The site on this actinomycete acetone carboxylase, possibly a single domain of the enzyme, presents charge and hydrophobic surface side by side. Lysines, arginines and histidines lie among tryptophans, leucines and a phenylalanine, and much of the site is made of loops. A binder has to cover the nonpolar groups without leaving their polar neighbours buried and unpaired.

Target sequence: MSGDRGTDAVLCSAKGCRAPARWALVWNNPKLHTPDREKVWTACDEHREQLAHHLAVRSFLRRVDPLA

The starting design is a helical minibinder of 94 residues: LSAKADDAAEDLVEALARKENLSDADVESMAQDMLDDLEMTPEDFNPHFLRRLYRLLSRRLRRRVSRRRFRRYRRVIRRVFRRRIRRVIRRANQ

In silico complex, binder last:
Amino acid sequence: MSGDRGTDAVLCSAKGCRAPARWALVWNNPKLHTPDREKVWTACDEHREQLAHHLAVRSFLRRVDPLA
Amino acid sequence: LSAKADDAAEDLVEALARKENLSDADVESMAQDMLDDLEMTPEDFNPHFLRRLYRLLSRRLRRRVSRRRFRRYRRVIRRVFRRRIRRVIRRANQ
């Protein structure tokens, strides 16, 4: 198991969630960030829409990428 | 403090140092945005965390802007943090 880092999996960013993340939500807030700054929230399938919606209604969401 | 909180604090300090002609309302909005984003993410968004984050911000901001801008921005940011702390406590008591 030394090559398998399952225990090092990136976790969902949702408050209180411990599920492995399946998505990268790439975002930027123009009030705080320069245009080239990319912030990332990670999300499991269950919380992807909730977290993406939070960013999208504020016009911060740039893209949603699947995690490998 | 977590890496995410540290990174968010640095983003706010850099924005405050970089931008000119910010109103008190602008500074308030920027600080509120930072906290809103952090509150959506993990861990212990509690009064102790918020007080520690405020102290980190204050320390870093003092080094990055003039003394006059520091005192002005800190006053606004402190108000934002106090209000958020009260809200967190109220929700915990529900």
């Amino acid at each position: 198991m030394s090559g398998d880092r399952g225990t090092d999996a990136v976790l969902c960013s949702a408050k209180g969630c411990r599920a492995p993340a399946r998505w990268a939500l790439v975002w930027n807030n123009p009030k705080l960030h320069t245009p080239d700054r990319e912030k990332v929230w990670t999300a499991c399938d269950e919380h992807r829409e909730q977290l993406a919606h939070h960013l999208a209604v504020r016009s911060f969401l740039r893209r949603v990428d699947p995690l490998a | 403090l977590s890496a995410k909180a540290d990174d968010a604090a640095e983003d706010l300090v850099e924005a405050l140092a970089r931008k000119e002609n910010l109103s008190d309302a602008d500074v308030e909005s920027m600080a509120q945005d930072m906290l809103d984003d952090l509150e959506m993410t993990p861990e212990d968004f509690n009064p102790h965390f918020l007080r520690r984050l405020y102290r980190l911000l204050s320390r870093r901001l003092r080094r990055r802007v003039s003394r006059r801008r520091f005192r002005r921005y800190r006053r606004v940011i402190r108000r934002v943090f106090r209000r958020r702390i009260r809200r967190v406590i109220r929700r915990a008591n529900q």

All structures and binding outcomes here are computed predictions, with no affinity measurement behind them. Each mutant is made from and compared with the template, meaning the best design up to that point, and every mutation is in the binder.

K4→E leaves computed binding about level. In the binder's first helix, K4 makes a hydrogen bond to S13 in a target loop, whereas the glutamate finds no lasting partner. That bond appears to contribute little in this setting, and the template keeps K4.

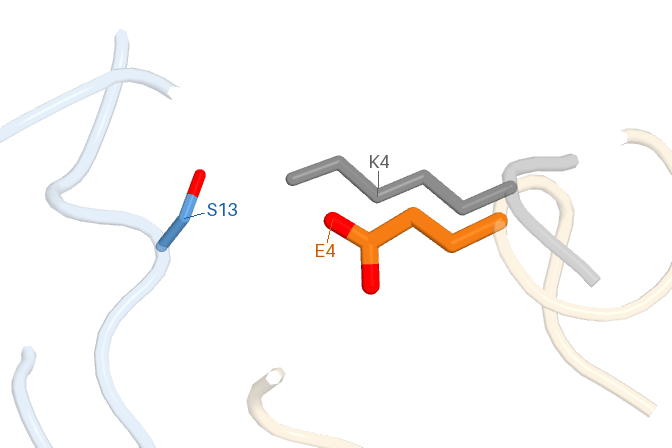
K4→E beside target S13, with the old side chain in gray, the new one in orange and the target in blue. The close-ups each come from a single predicted structure, whose polar contacts are dashed; the text goes by what most predictions agree on, which may be fewer bonds.

With M30→L and M40→Q, both in the second helix, the modelled interface deteriorates. L30 preserves the contact with target L32 and adds target K31. Q40 still lies against target W41 and H54, but the main-chain hydrogen bond between position 40 and target K15 is gone. Binder K4 and K19 also lose their contacts with target S13 and K31. A polar amide may suit the aromatic surface less well than methionine does, though either mutation could be responsible. Neither is kept.

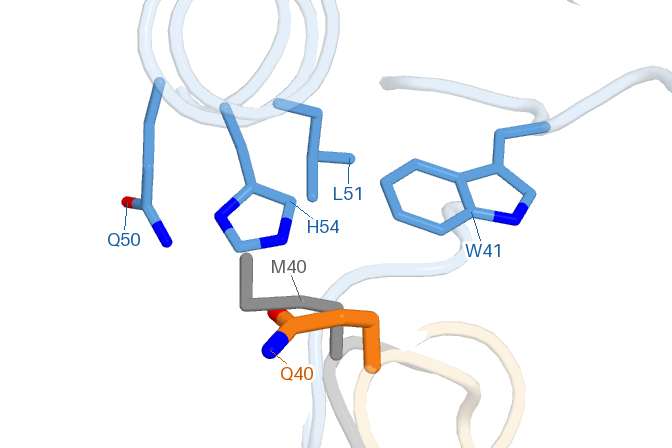
M40→Q among target W41, Q50, L51 and H54.

The mutant carrying D36→E and D37→P scores about the same as the template. On the second helix, D37 rests against the target's strand residues W27 and W41 and forms a salt bridge with its R58. Proline retains the tryptophan contacts without the charge, and binder D33 loses its own bridge to R58. Meanwhile E36 reaches target H54 and pairs with R58, both of which the shorter D36 only grazed. The gains and losses may cancel, and the template is unchanged.

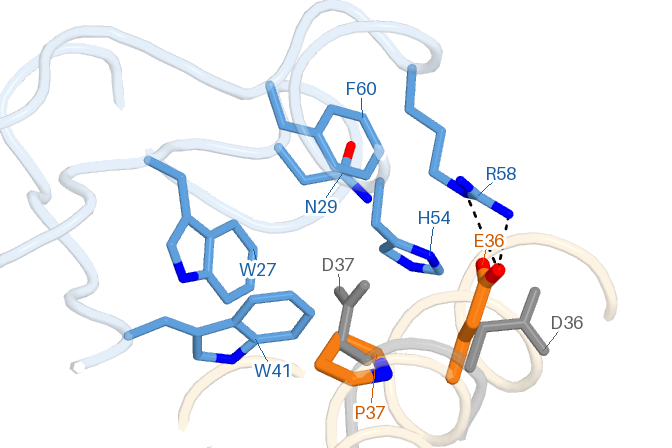
D36→E and D37→P with target W27, W41, H54 and R58.

A15→L brings a large predicted loss and is dropped. The alanine, on the first helix, sits against L32 of the target's K31–T34 loop. With leucine the complex cannot be modelled reliably, so its new contacts are unknown. The likely inference is that target L32 already fills this space, leaving room for a methyl group but not for a longer, branched side chain.

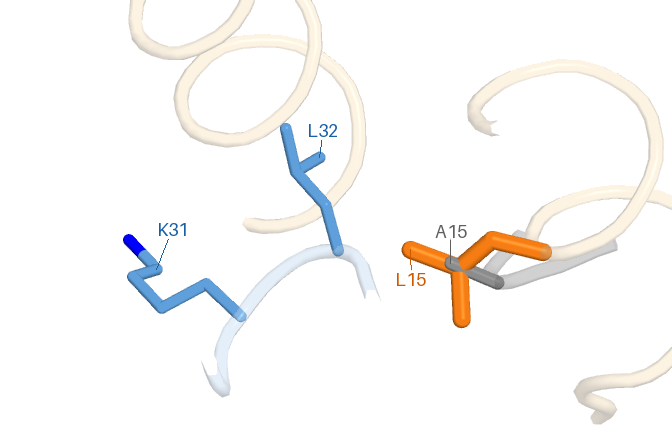
A15→L next to target K31 and L32.

Combining D37→K with F45→Y sends computed binding sharply down, and both are discarded. No dependable binding arrangement emerges. Lysine puts a positive charge where aspartate paired with target R58, so repulsion is a plausible cause. F45, in a binder loop, only brushes target K15 in the template, but a contribution from the tyrosine cannot be excluded.

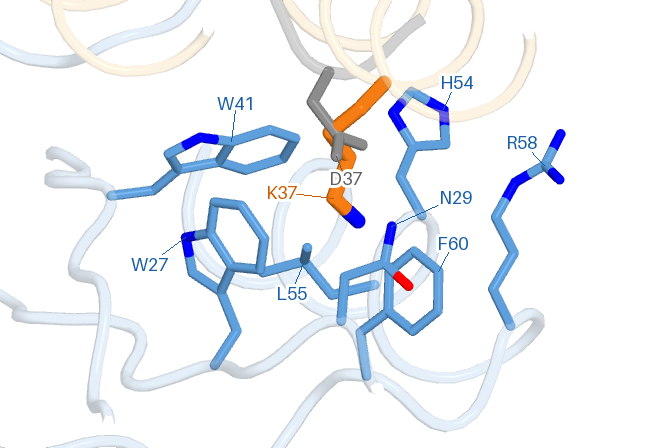
D37→K amid target W27, W41, H54, R58 and F60.

D37→N improves the modelled interface. Asparagine stays against target W41 and makes a hydrogen bond to target H54, giving up the W27 contact and the R58 salt bridge. Binder D33 also loses its bridge to R58 and gains contact with target F60, while the bond from binder K4 to target S13 disappears. A neutral amide is probably easier to bury beside aromatic rings than a carboxylate, and it can still take a polar partner. This mutant becomes the template.

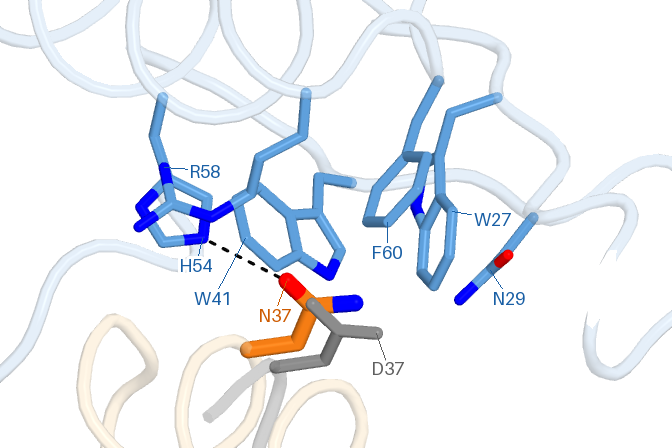
D37→N with target W27, W41, H54, R58 and F60.

R18→Y scores far below the new template. There, R18 on the first helix donates a hydrogen bond to the backbone of target L32 and lies against target T34. Tyrosine holds no consistent contact with the target. Its rigid ring apparently cannot reproduce the reach and bonding geometry of arginine along this loop, so R18 stays.

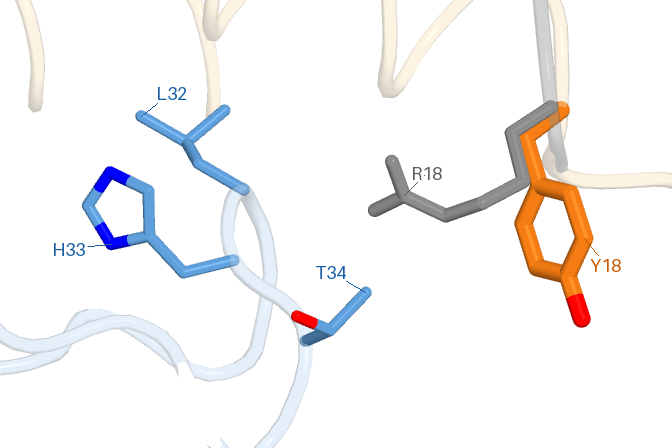
R18→Y alongside target L32, H33 and T34.

Together, N37→I and P42→V produce no clear predicted change. Isoleucine trades the hydrogen bond to target H54 for broader nonpolar contact with target W27, W41 and F60. In the loop after the second helix, P42 touched target S13, whereas valine merely skims target K15. Around them, binder D36 pairs with target R58, binder E39 gains a backbone hydrogen bond to K15, and binder T41 meets S13. Hydrophobic packing may be able to stand in for the amide's bond, although the second mutation clouds that reading. The pair is not adopted.

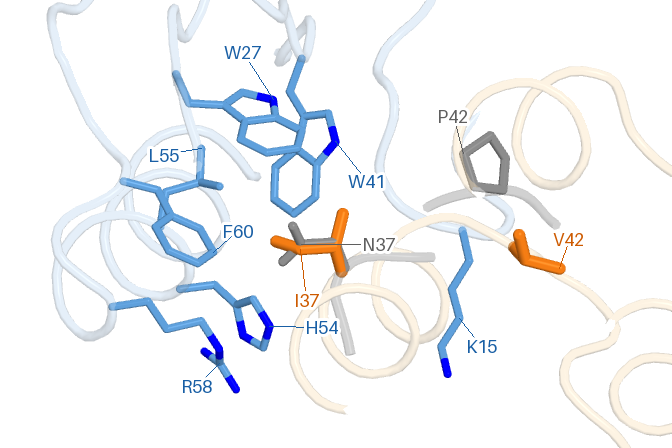
N37→I and P42→V with target K15, W27, W41, H54 and F60.

The double mutant D7→G, D11→L is greatly inferior by the score and goes no further. These aspartates lie a turn apart on the first helix, and each forms salt bridges with target R37 and K39. D11 also touches target H33 and hydrogen-bonds to it. The mutant has no trustworthy placement on the target. Removing both charges probably strips the basic patch of its partners, and glycine may also loosen the helix.

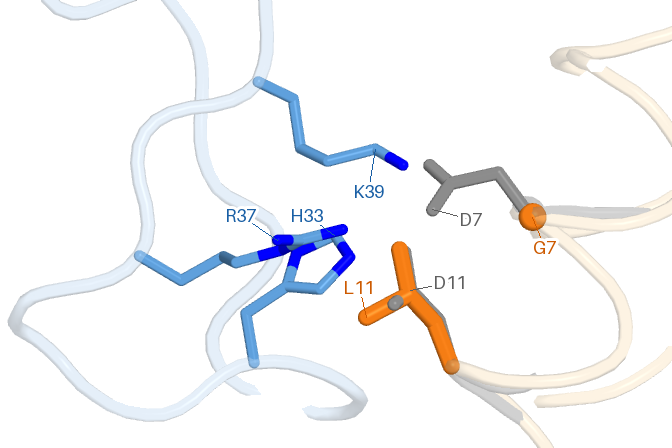
D7→G and D11→L, laid onto the template's pose, with target H33, R37 and K39.

D11→W alone makes the modelled interface deteriorate severely. Again the binding geometry is too uncertain to read. Tryptophan cannot replace the aspartate's salt bridges to target R37 and K39, and its bulk may crowd target H33. Binder D7 is still present and does not compensate, though lost charge and added size cannot be told apart here. The template retains D11.

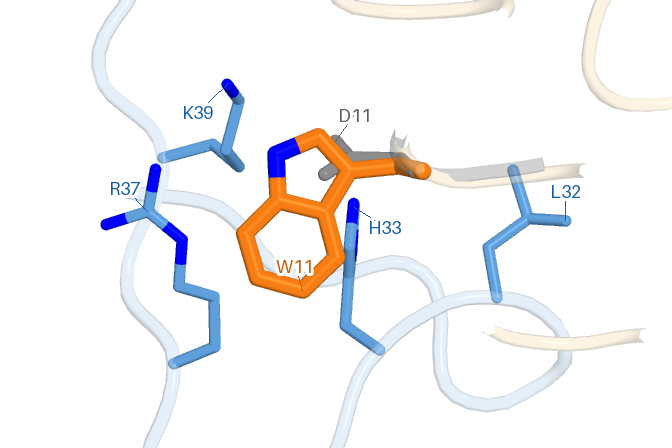
D11→W near target L32, H33, R37 and K39.

For N37→T the result is a predicted loss, so asparagine remains. Threonine contacts target W27 and W41 but makes no hydrogen bond to H54. Other contacts fall away too: binder D33 with target F60, binder P42 with target S13, and the backbone bond from binder M40 to target K15. Branching near the backbone is unlikely to be the whole explanation, since isoleucine was tolerated alongside P42→V. More plausibly, threonine offers neither the polar reach of asparagine nor the nonpolar surface of isoleucine.

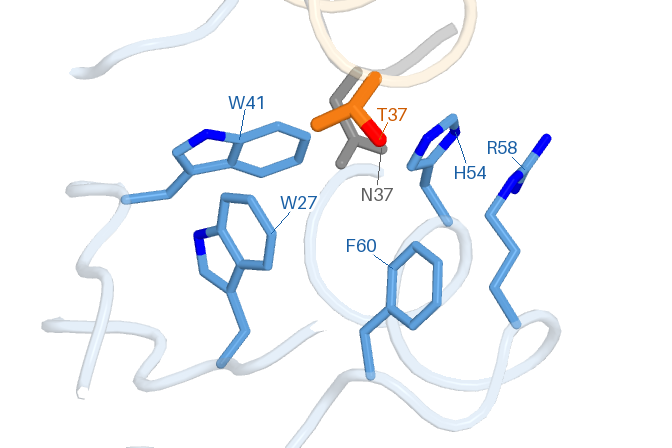
N37→T facing target W27, W41, H54 and F60.

Computed binding goes down steeply with R18→A and D33→E, and neither is carried forward. Alanine gives up the arginine's hold on target L32 and T34. On the second helix, E33 preserves the hydrogen bond to target N29 and the salt bridge to target K31, but no longer touches F60. Binder D7 also loses target R37, and binder K19 loses K31. The earlier tyrosine mutant makes the missing arginine a reasonable suspect, without clearing the glutamate.

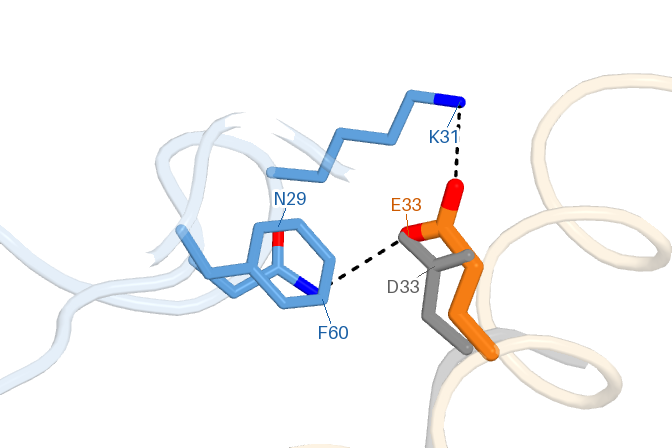
D33→E with target N29, K31 and F60.

D36→G causes a large predicted loss and is rejected. The contacts do not explain it, since D36 only grazes target H54 and R58, and glycine still grazes H54. Glycine's flexibility may destabilize the second helix, which carries much of the interface, or the acid may supply longer-range attraction to this basic surface.

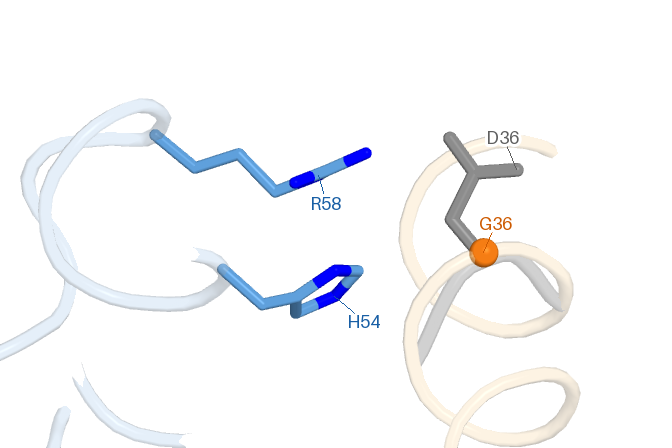
D36→G opposite target H54 and R58.

A mutant with D7→Q and R18→L scores well below the template and is set aside. Glutamine makes only glancing contact with target R37 and K39, where aspartate formed salt bridges. Leucine has no stable contact in place of those that arginine made with target L32 and T34. The first helix thus loses attachments at separate points. Their shares of the damage are unresolved, but the result agrees with the other mutants lacking R18.

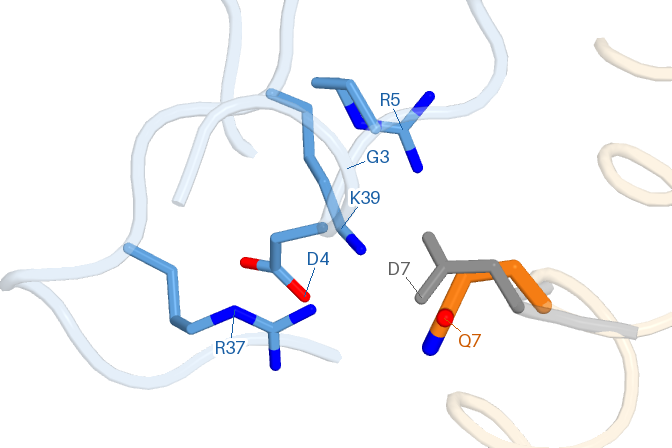
D7→Q with target R37 and K39, and the target's G3, D4 and R5.

T41→I with E43→D yields a predicted gain. At the end of the second helix, I41 keeps the threonine's contact with target W41, adds target S13 and forms a main-chain hydrogen bond with target K15. In the following loop, D43 bonds to the backbone of target G16, where E43 had scarcely reached K15. Binder P42 loses S13, and binder D7 loses its bridge to target R37. A closer fit along the target's S13–G16 loop seems to outweigh those losses, although neither mutation can be credited alone. Both enter the template.

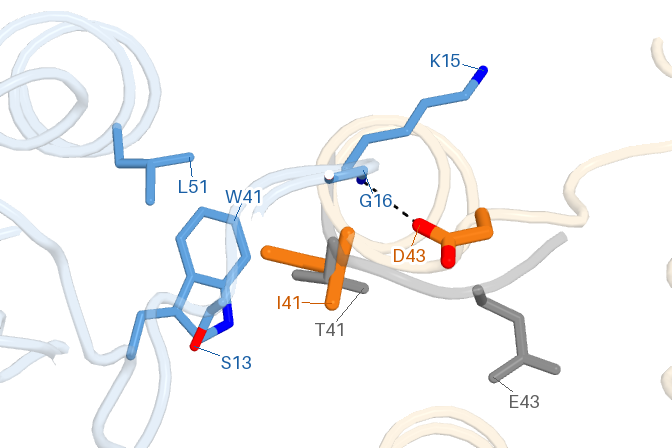
T41→I and E43→D with target S13, K15, G16, W41 and L51.

Adding P42→V and L57→V gives a mutant that is superior by the score, and both are kept. Direct contacts offer little explanation. Position 42 only brushes target K15 as either proline or valine, and position 57, in the third helix, has no persistent target contact before or after. The new interaction is elsewhere, a hydrogen bond from binder K4 to the backbone of target S13. A small adjustment of the loop or of helix packing is possible, but P42→V also appeared in a neutral pair and was never tested alone.

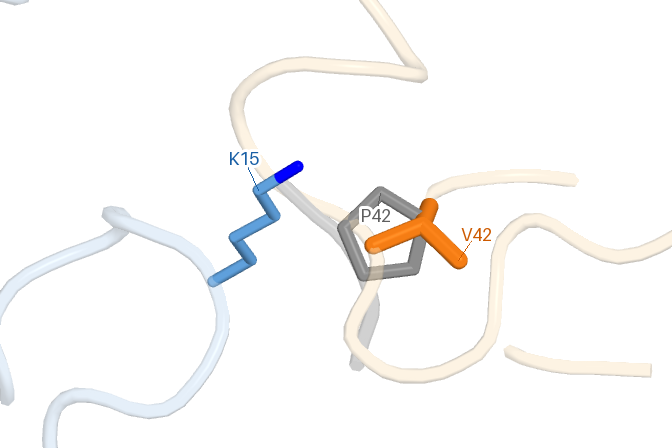
P42→V beside target K15.

The best design overall carries D37→N, T41→I, P42→V, E43→D and L57→V. It scores far above the starting design, and its interface is predicted with confidence.

Final sequence: LSAKADDAAEDLVEALARKENLSDADVESMAQDMLDNLEMIVDDFNPHFLRRLYRLVSRRLRRRVSRRRFRRYRRVIRRVFRRRIRRVIRRANQ

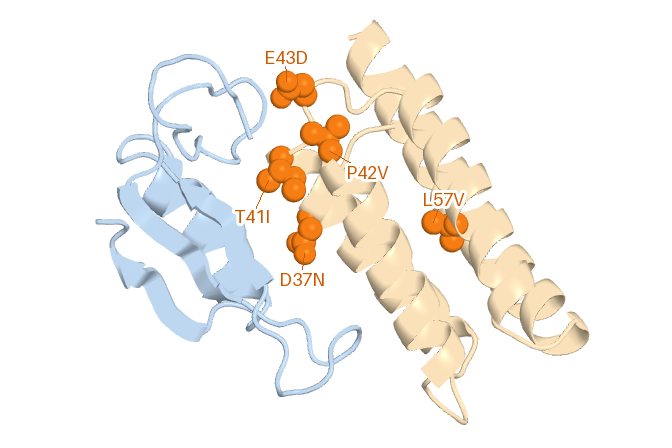
The whole final complex, with the target in pale blue, the binder in pale orange and the side chains that differ from the start as orange spheres.

The predictions favor a binder whose first helix answers the target's basic patch and follows its K31–T34 loop. That means aspartate at binder position 11 for target H33, R37 and K39, and probably another acid at 7, although that position was only changed in pairs. It also means a small residue at 15 against target L32, and arginine at 18 to reach the loop's backbone.

On the second helix, the favored residue at 37 is asparagine, which touches target W41 and bonds to H54, with isoleucine a possible alternative. Binder M30 and M40 cover nonpolar surface at target L32 and W41 respectively, while binder D33 serves target N29 and K31, though none of these was tested alone. Binder I41 and D43 are favored as a pair, joining M40 in hydrogen bonds to the backbone of target K15 and G16. The valines at 42 and 57 also help as a pair, apparently indirectly.

The predictions argue against bulk at binder positions 11 and 15, replacing R18, threonine and probably positive charge at 37, and glycine at 36, even though that position hardly meets the target. They favor acids facing target R37 and K39, uncharged side chains over the tryptophans, and hydrogen bonds to the exposed backbone of the target's loops.